Side-chain choices for a minibinder against a Toprim domain-containing protein

The target is a Toprim domain-containing protein from Candidatus Thermoplasmatota, and the sequence here may be just one domain of it. The site spans helices, strands and loops. It offers a cluster of glutamates, several exposed aromatic rings and a pair of neighbouring arginines.

Target sequence: MDYKKSLEEIEKALIELREENKKIPVIVEGEKDIEALKKLGVTGVIISLNSGSSLIDFCDKIAREYKDIIILTDWDKKGGFLCSTIRRNLQGRVFCNTYYREIFAKSSMIKTVEGLPSWVMTMNEKIRNYKMD

Starting binder, 73 residues: MLTPAEYARLTEAERREVAAESLRRFARYMRRRFGGGIVLETLRERAEHQRRSQAEFYPVPEATDAELEALLR

Predicted starting complex, target first:
Amino acid sequence: MDYKKSLEEIEKALIELREENKKIPVIVEGEKDIEALKKLGVTGVIISLNSGSSLIDFCDKIAREYKDIIILTDWDKKGGFLCSTIRRNLQGRVFCNTYYREIFAKSSMIKTVEGLPSWVMTMNEKIRNYKMD
Amino acid sequence: MLTPAEYARLTEAERREVAAESLRRFARYMRRRFGGGIVLETLRERAEHQRRSQAEFYPVPEATDAELEALLR
């Protein structure tokens, strides 16, 4: 694994995500994901699916308030199902951006949003230690 | 928006129009979010990502360079 290349891709995506999130809400699975994104400097509107509403009701509320969303459910089997279901329900009403989710899934070797802050820290430490070697 | 069964019943010309409409919606999103100054290679990358994501539901043809260039005008 080329840690430097992977970290560069993830950090570039985070810069873009921070900027987009100033105007576009990010959808995550739960509260721990919100806290993880905040640690990464993503501090705009972040909305958790963990609300007690059905996924259909959640999607209807989103479509009423927003024309665009960023979907950042975990890139495991459950998170993929949630992502696909949200996109299917919102097609034609709301633009669903999965760009960042795909980059994190490809480059980070972890499965969850919650794990991103620790992964980024670990990769930075590996690169710093390699250079000092 | 179409189910996979509805999409499967479309002619090739109709499927191409579905892809064109998806691309126009994507272009409106890009303009709304980023404004002008988007270079062709960035547009191609983001459009291809959007196409691959939508292809989870049904096959979506790739955008041609002519289609992408028209979005920049």

At the start, the binder's second helix lies against target E20, I24, D68 and F95, while its third helix runs past target Y99 and E102 to R87 and R88. All structures and outcomes here are computed predictions for the interface, not measurements. Each mutant is made from the best design so far and compared with it.

Under S22P, the interface is predicted to become much stronger. The serine, in the binder's second helix, has no steady partner, whereas the proline rests against target F95. The pose also shifts: binder L2 gains a backbone hydrogen bond to target Q91, binder Y29 bonds to the backbone of target E19, and binder M30 meets that same glutamate. Proline often strains a helix, but its ring sits well against aromatics, so the gain may reflect both this contact and the new pose. S22P is carried forward.

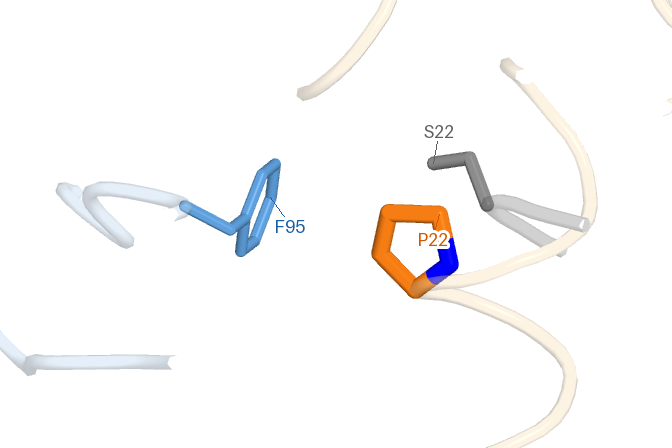
S22P beside target F95, with the old binder laid onto the new pose, the old side chain in gray, the new one in orange and the target in blue. Each close-up shows one of several predicted models, with close polar atoms joined by dashes; the text goes by what most predictions agree on, which may be fewer bonds.

On a quick pass, F57L seems to hurt predicted binding. In the binder's third helix, F57 lies against target R87, R88 and Q91, while leucine only grazes Q91. Binder Y58 picks up a contact with that glutamine, but binder L2 loses its bond to it, and binder E56 loses its salt bridge to target R87. A broad ring probably covers the long arginine side chains better than leucine can.

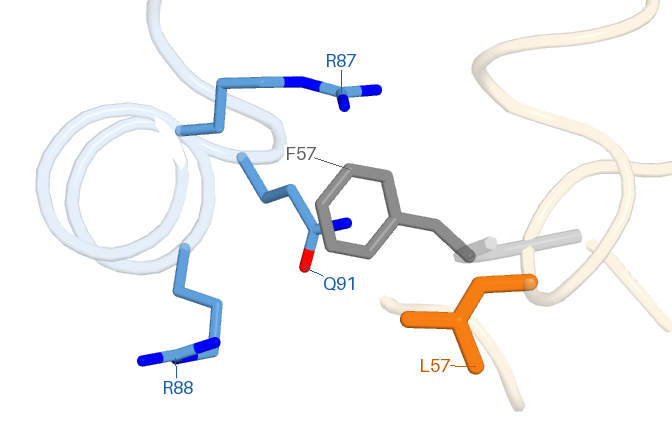
F57L with target R87, R88 and Q91.

Mutant E45Y is predicted to be strongly affinity-lowering. The third-helix glutamate forms a salt bridge with target K12 and a hydrogen bond with target Y99. With tyrosine, the binder cannot be placed reliably, so there are no new contacts to interpret. Losing the charge that pairs with the lysine, while adding bulk, is a plausible cause.

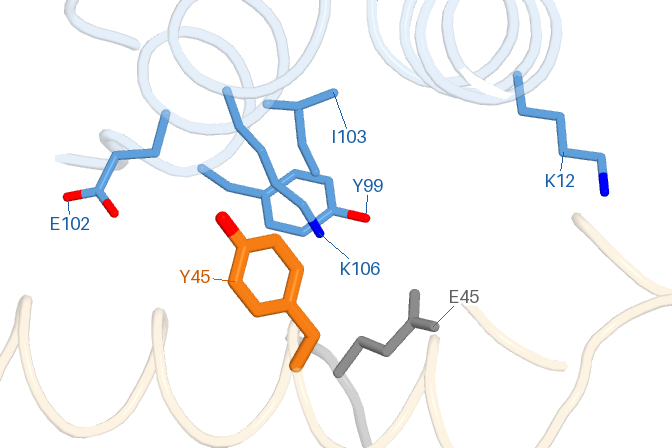
E45Y with target K12, Y99, E102, I103 and K106.

With M30F, binding to the target drops, per the model. The methionine in the second helix touches target E16 and E19, and phenylalanine touches both plus E20. The contacts alone do not explain the loss, though a rigid, nonpolar ring may suit this acidic patch less than a flexible chain does.

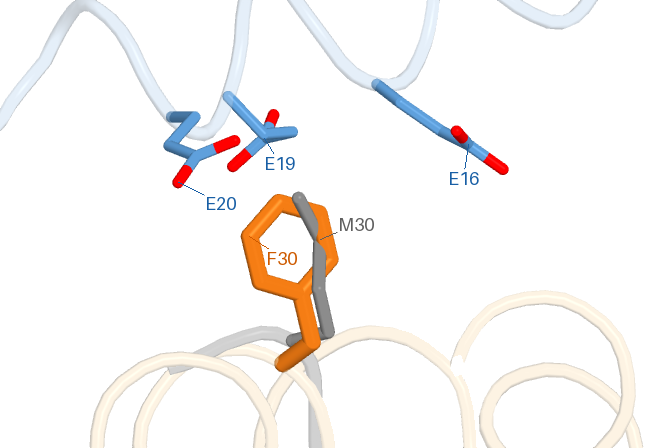
M30F with target E16, E19 and E20.

Relative to the best design so far, R46H is expected to make a much poorer binder. From the third helix, R46 pairs with target E20, leans on target Y99 and hydrogen-bonds to target Y100. The histidine mutant has no dependable pose. Histidine is shorter and mostly neutral, which suggests that this version of the binder relies on the salt bridge. Arginine stays for now.

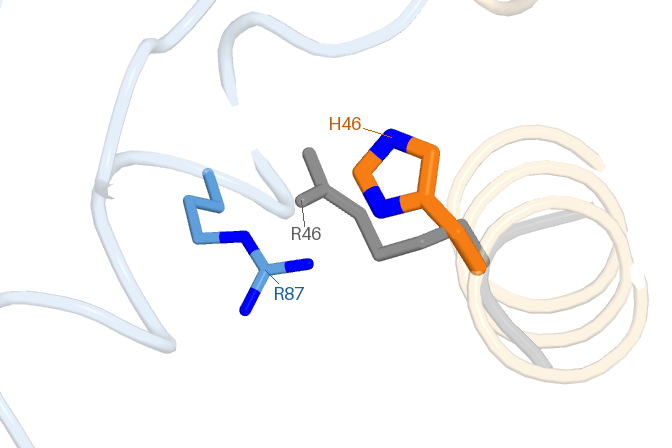
R46H with target R87, the old binder laid onto the new pose.

Under F57Y, the modelled interface becomes much weaker. The substitution adds only a hydroxyl to the ring that covers target R87, R88 and Q91, yet the docking becomes uncertain. The hydroxyl may lack room or a bonding partner. Together with the leucine result, this points to a need for both the shape and the nonpolar tip of phenylalanine.

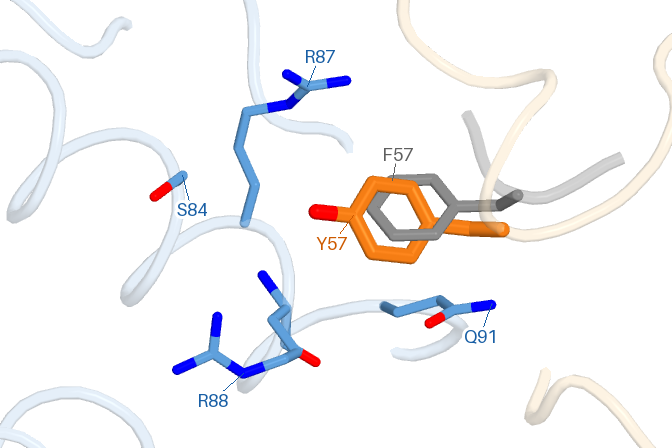
F57Y with target S84, R87, R88 and Q91.

At first look, F34H+F57L seems to hurt predicted binding badly. Binder F34, in the loop between the second and third helices, sits against target I15 and E19, and binder F57 covers the arginine pair. Changing both leaves no trustworthy pose. F57L alone costs less, so the more polar histidine probably adds damage, although it is not tested by itself.

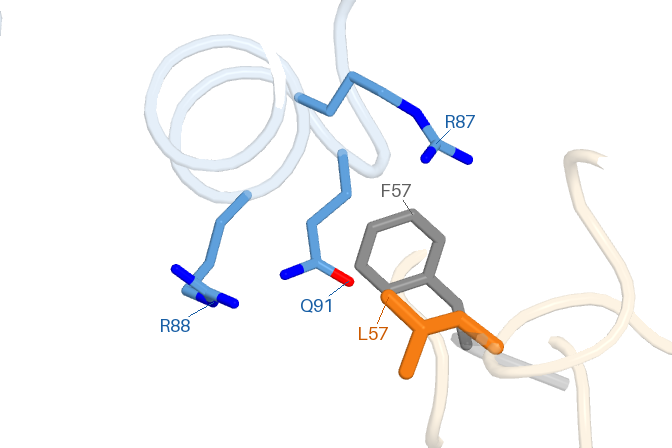
The F57L substitution of F34H+F57L, with target R87, R88 and Q91.

The prediction classes R25H as strongly affinity-lowering. R25 reaches from the binder's second helix to form a salt bridge with target D68, and the mutant has no clear placement. Histidine likely has neither the length nor the charge to maintain that pairing.

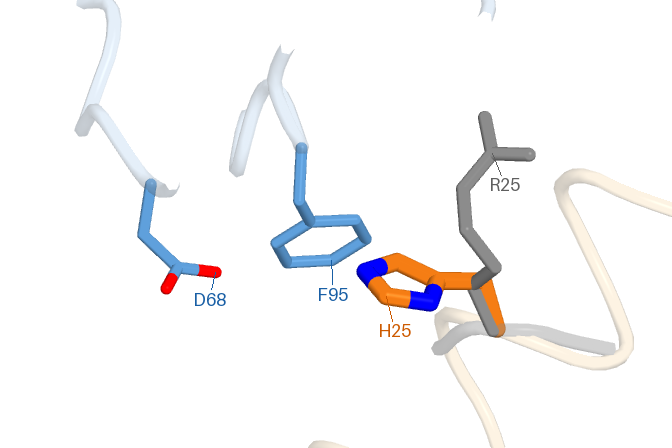
R25H with target D68 and F95, the old binder laid onto the new pose.

With F26R, computed binding falls sharply. F26, also in the second helix, lies against target E20. An arginine near a glutamate looks attractive on paper, but no reliable complex emerges. The ring may provide a packing shape that a flexible, charged chain cannot, and binder R46 already pairs with that glutamate.

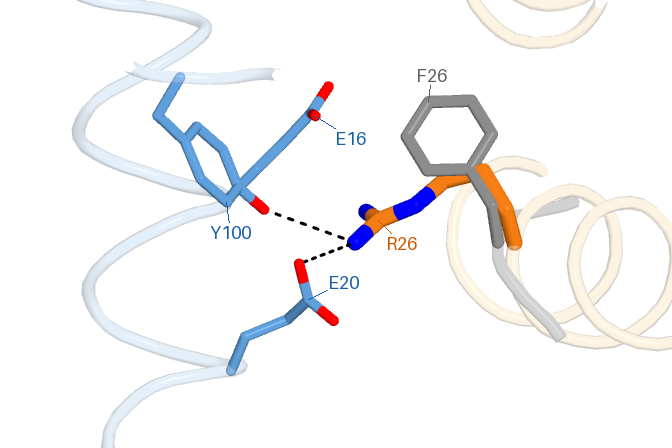
F26R with target E16, E20 and Y100, the old binder laid onto the new pose.

Compared with the best design so far, S53Q gives a far poorer binder in the model. This third-helix serine hydrogen-bonds to target R87 through both its backbone and its side chain. Glutamine can form hydrogen bonds too, but it leaves the pose unresolved, perhaps because it is too long for such a close approach.

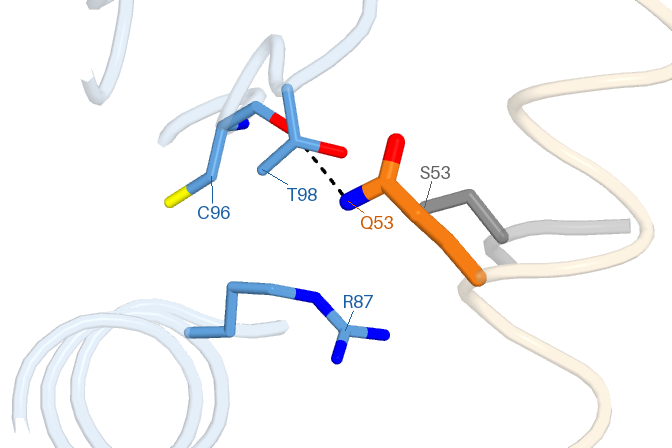
S53Q with target R87, C96 and T98.

Under R52H, the interface is expected to become much weaker. The third-helix arginine makes a salt bridge with target E102, and with histidine the binder's position is uncertain. As at binder position 25, a short, mostly neutral ring appears to be a poor replacement for a long cation.

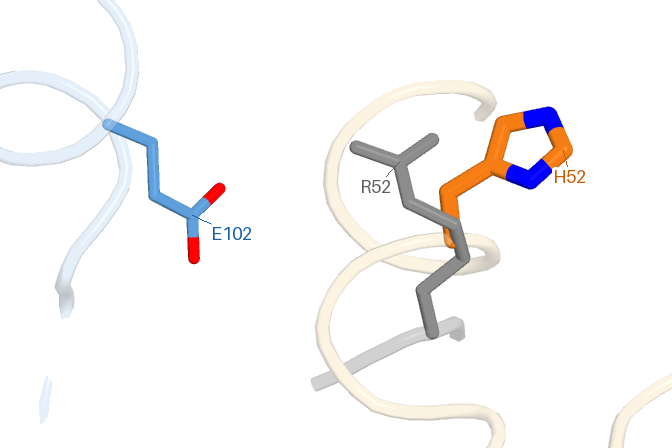
R52H with target E102.

A quick check of M1Q suggests a large loss of predicted binding. The methionine sits in the binder's N-terminal loop and nestles against target G92, V94 and F95. Glutamine is similar in size but polar, and it yields no convincing pose. This terminus probably acts as a hydrophobic anchor.

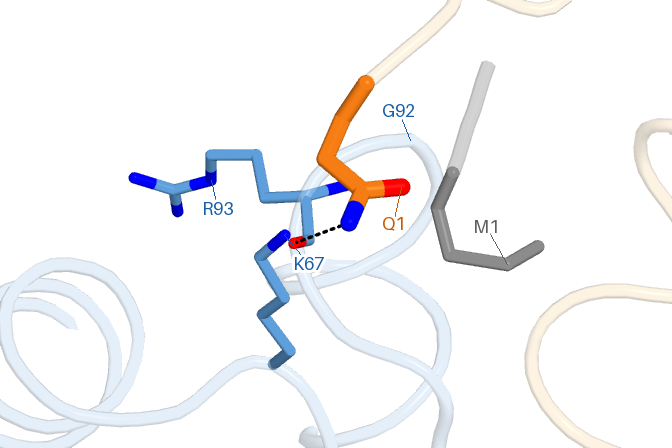
M1Q with target K67, G92 and R93, the old binder laid onto the new pose.

Mutant H49E comes out as strongly affinity-lowering in the prediction. From the third helix, H49 fits against target T98, Y99 and E102, hydrogen-bonding to T98 and E102. The mutant cannot be docked with confidence. Glutamate removes the ring and would put a negative charge beside target E102, and either could account for the loss.

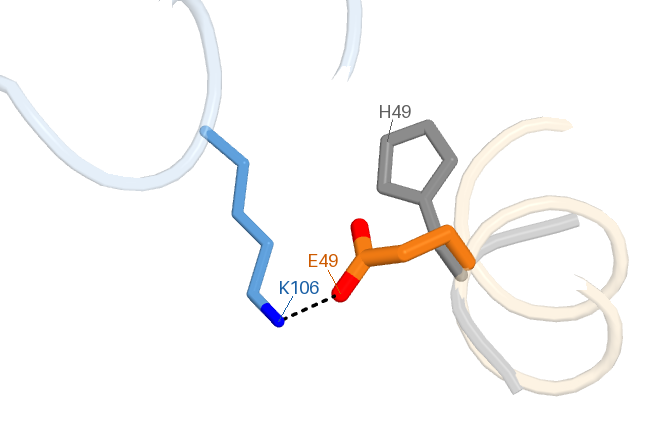
H49E with target K106, the old binder laid onto the new pose.

With Y29R, binding to the target rises, per the model. The second-helix tyrosine touches target E19, E20 and K23 and bonds to the backbone of E19. Arginine instead lies along target E20 and I24 and forms a salt bridge with E20. Matching the charge of this acidic patch seems to outweigh losing both the hydrogen bond and the contact between binder F34 and target E19. Y29R is kept alongside S22P.

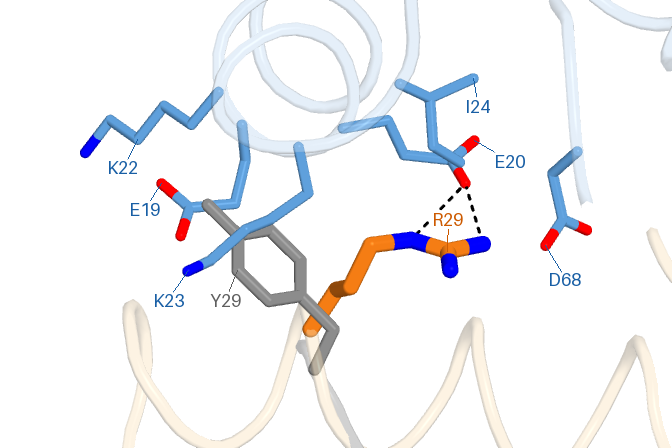
Y29R with target E19, E20, K22, K23, I24 and D68.

Relative to the best design so far, now S22P+Y29R, R46H makes a better predicted binder. Histidine gives up the salt bridge to target E20 and the hydrogen bond to target Y100, but it bonds to target E16 and sits against both Y99 and Y100. The only sequence difference from the earlier, much poorer R46H mutant is Y29R. A reasonable inference is that binder R29 now satisfies target E20, freeing position 46 for a ring that suits the tyrosines. A substitution can therefore be worth retesting once its surroundings change. R46H is carried forward.

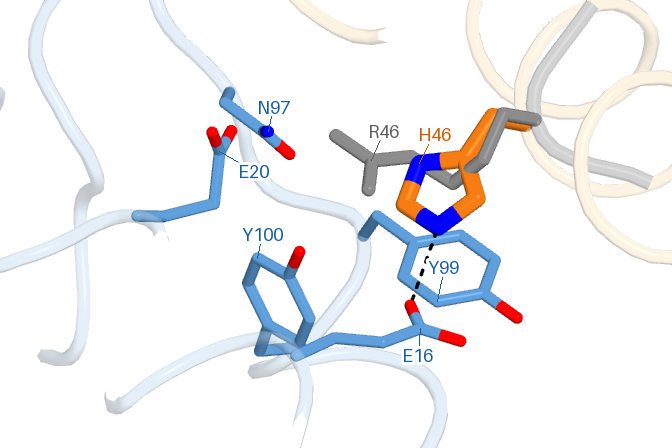
R46H with target E16, E20, N97, Y99 and Y100.

Under E56D, the predicted interface becomes neither clearly stronger nor weaker. The third-helix glutamate pairs with target R87 and R88, while the shorter aspartate pairs only with R87. The bridge to R88 thus appears dispensable. The best design so far keeps E56.

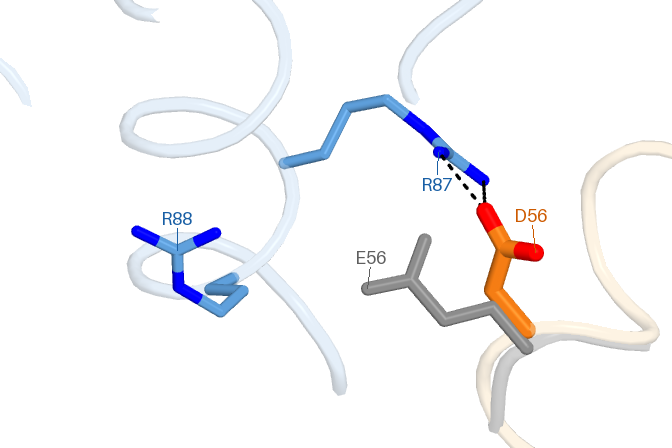
E56D with target R87 and R88.

On a quick pass, G36R+T42A seems to help predicted binding. Position 36, at the start of the binder's third helix, has no steady target contact as either glycine or arginine. Binder T42 touches and hydrogen-bonds to target K12, whereas alanine only brushes target E16. Meanwhile, binder F34 regains its contact with target E19. These contacts do not readily explain the gain. Both new residues generally favor helices more than the old ones, which may matter, but neither substitution can be credited alone. Both are carried forward.

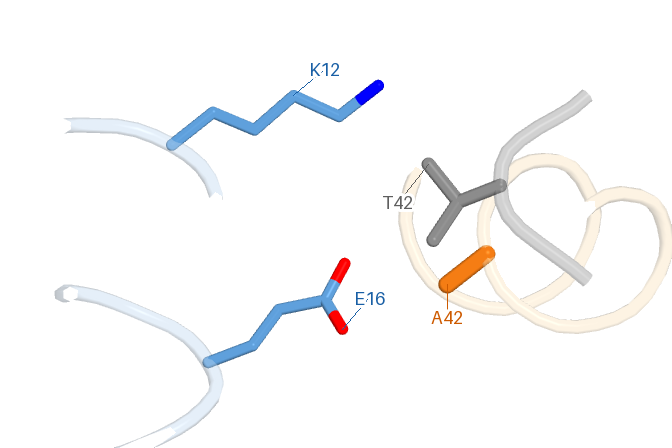
The T42A substitution of G36R+T42A, with target K12 and E16.

Mutant R29M is predicted to be affinity-lowering. By now, binder R29 forms salt bridges with target E20 and D68 and rests on target K23 and I24. Methionine touches E20 and K23 but can make neither bridge. Binder P4 and Y58 gain contacts with target Q91 and G92, respectively, while binder L2, R25 and E56 lose theirs with target Q91, K67 and R87. The charge at position 29 probably helps to seat the whole binder, and arginine stays.

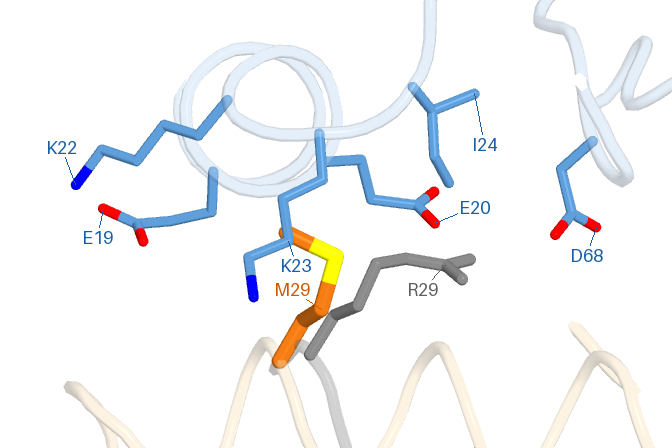
R29M with target E19, E20, K22, K23, I24 and D68.

With R29G, modelled binding drops steeply. Glycine loses the arginine's salt bridges and packing, and hardly reaches target E19. Binder L2, R32 and Y58 make new contacts with target G92, E19 and Q91, respectively, but binder M1 comes away from target G92, V94 and F95. Glycine may also loosen the helix. Across tyrosine, arginine, methionine and glycine, the pattern suggests that a sizeable side chain helps here and a positive charge helps further.

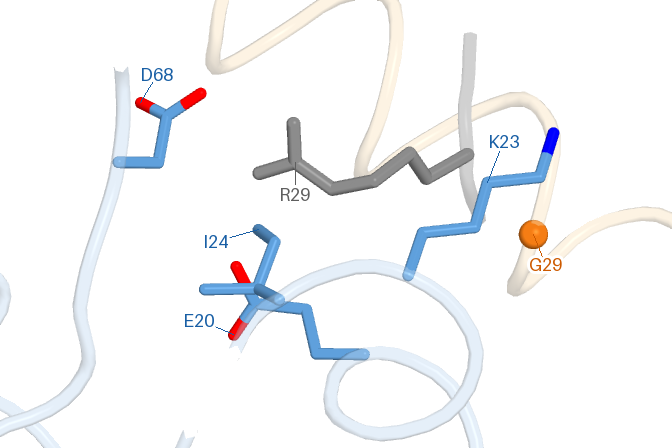
R29G with target E20, K23, I24 and D68.

The best design overall is S22P+Y29R+G36R+T42A+R46H. It has a confidently modelled interface and is predicted to bind far better than the start.

Final sequence: MLTPAEYARLTEAERREVAAEPLRRFARRMRRRFGRGIVLEALREHAEHQRRSQAEFYPVPEATDAELEALLR

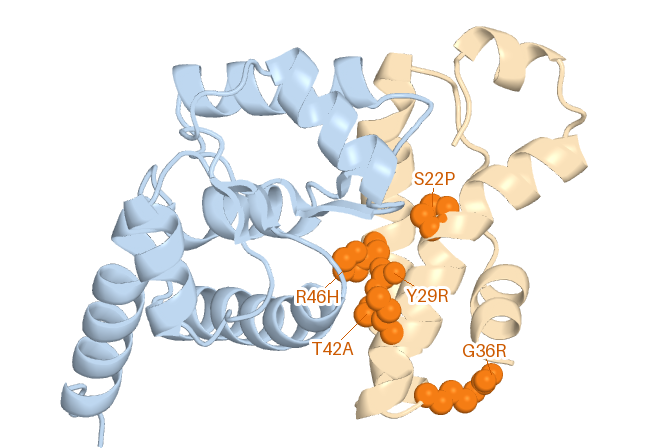
The whole final complex, with the target in pale blue, the binder in pale orange and the side chains that differ from the start as orange spheres.

For this target, the predictions favor a binder with well-fitted nonpolar anchors: M1 and P22 around target F95, F26 against target E20, F57 across target R87, R88 and Q91, and probably F34 on target I15. They also favor matched charges, with binder R25 and R29 facing target D68 and E20, binder R52 facing target E102, binder E45 facing target K12, and either acidic residue at position 56 facing target R87. Along the third helix, they prefer a small serine at 53, histidine at 49 and, once arginine occupies 29, histidine at 46. Binder R36 and A42 are supported only as a pair.

The predictions argue against making the anchors more polar, trading the arginines at 25 or 52 for histidine, adding bulk at 30, 45 or 53, and placing an acid at 49. They also disfavor leaving target E20 without an arginine partner, which the best design supplies from position 29.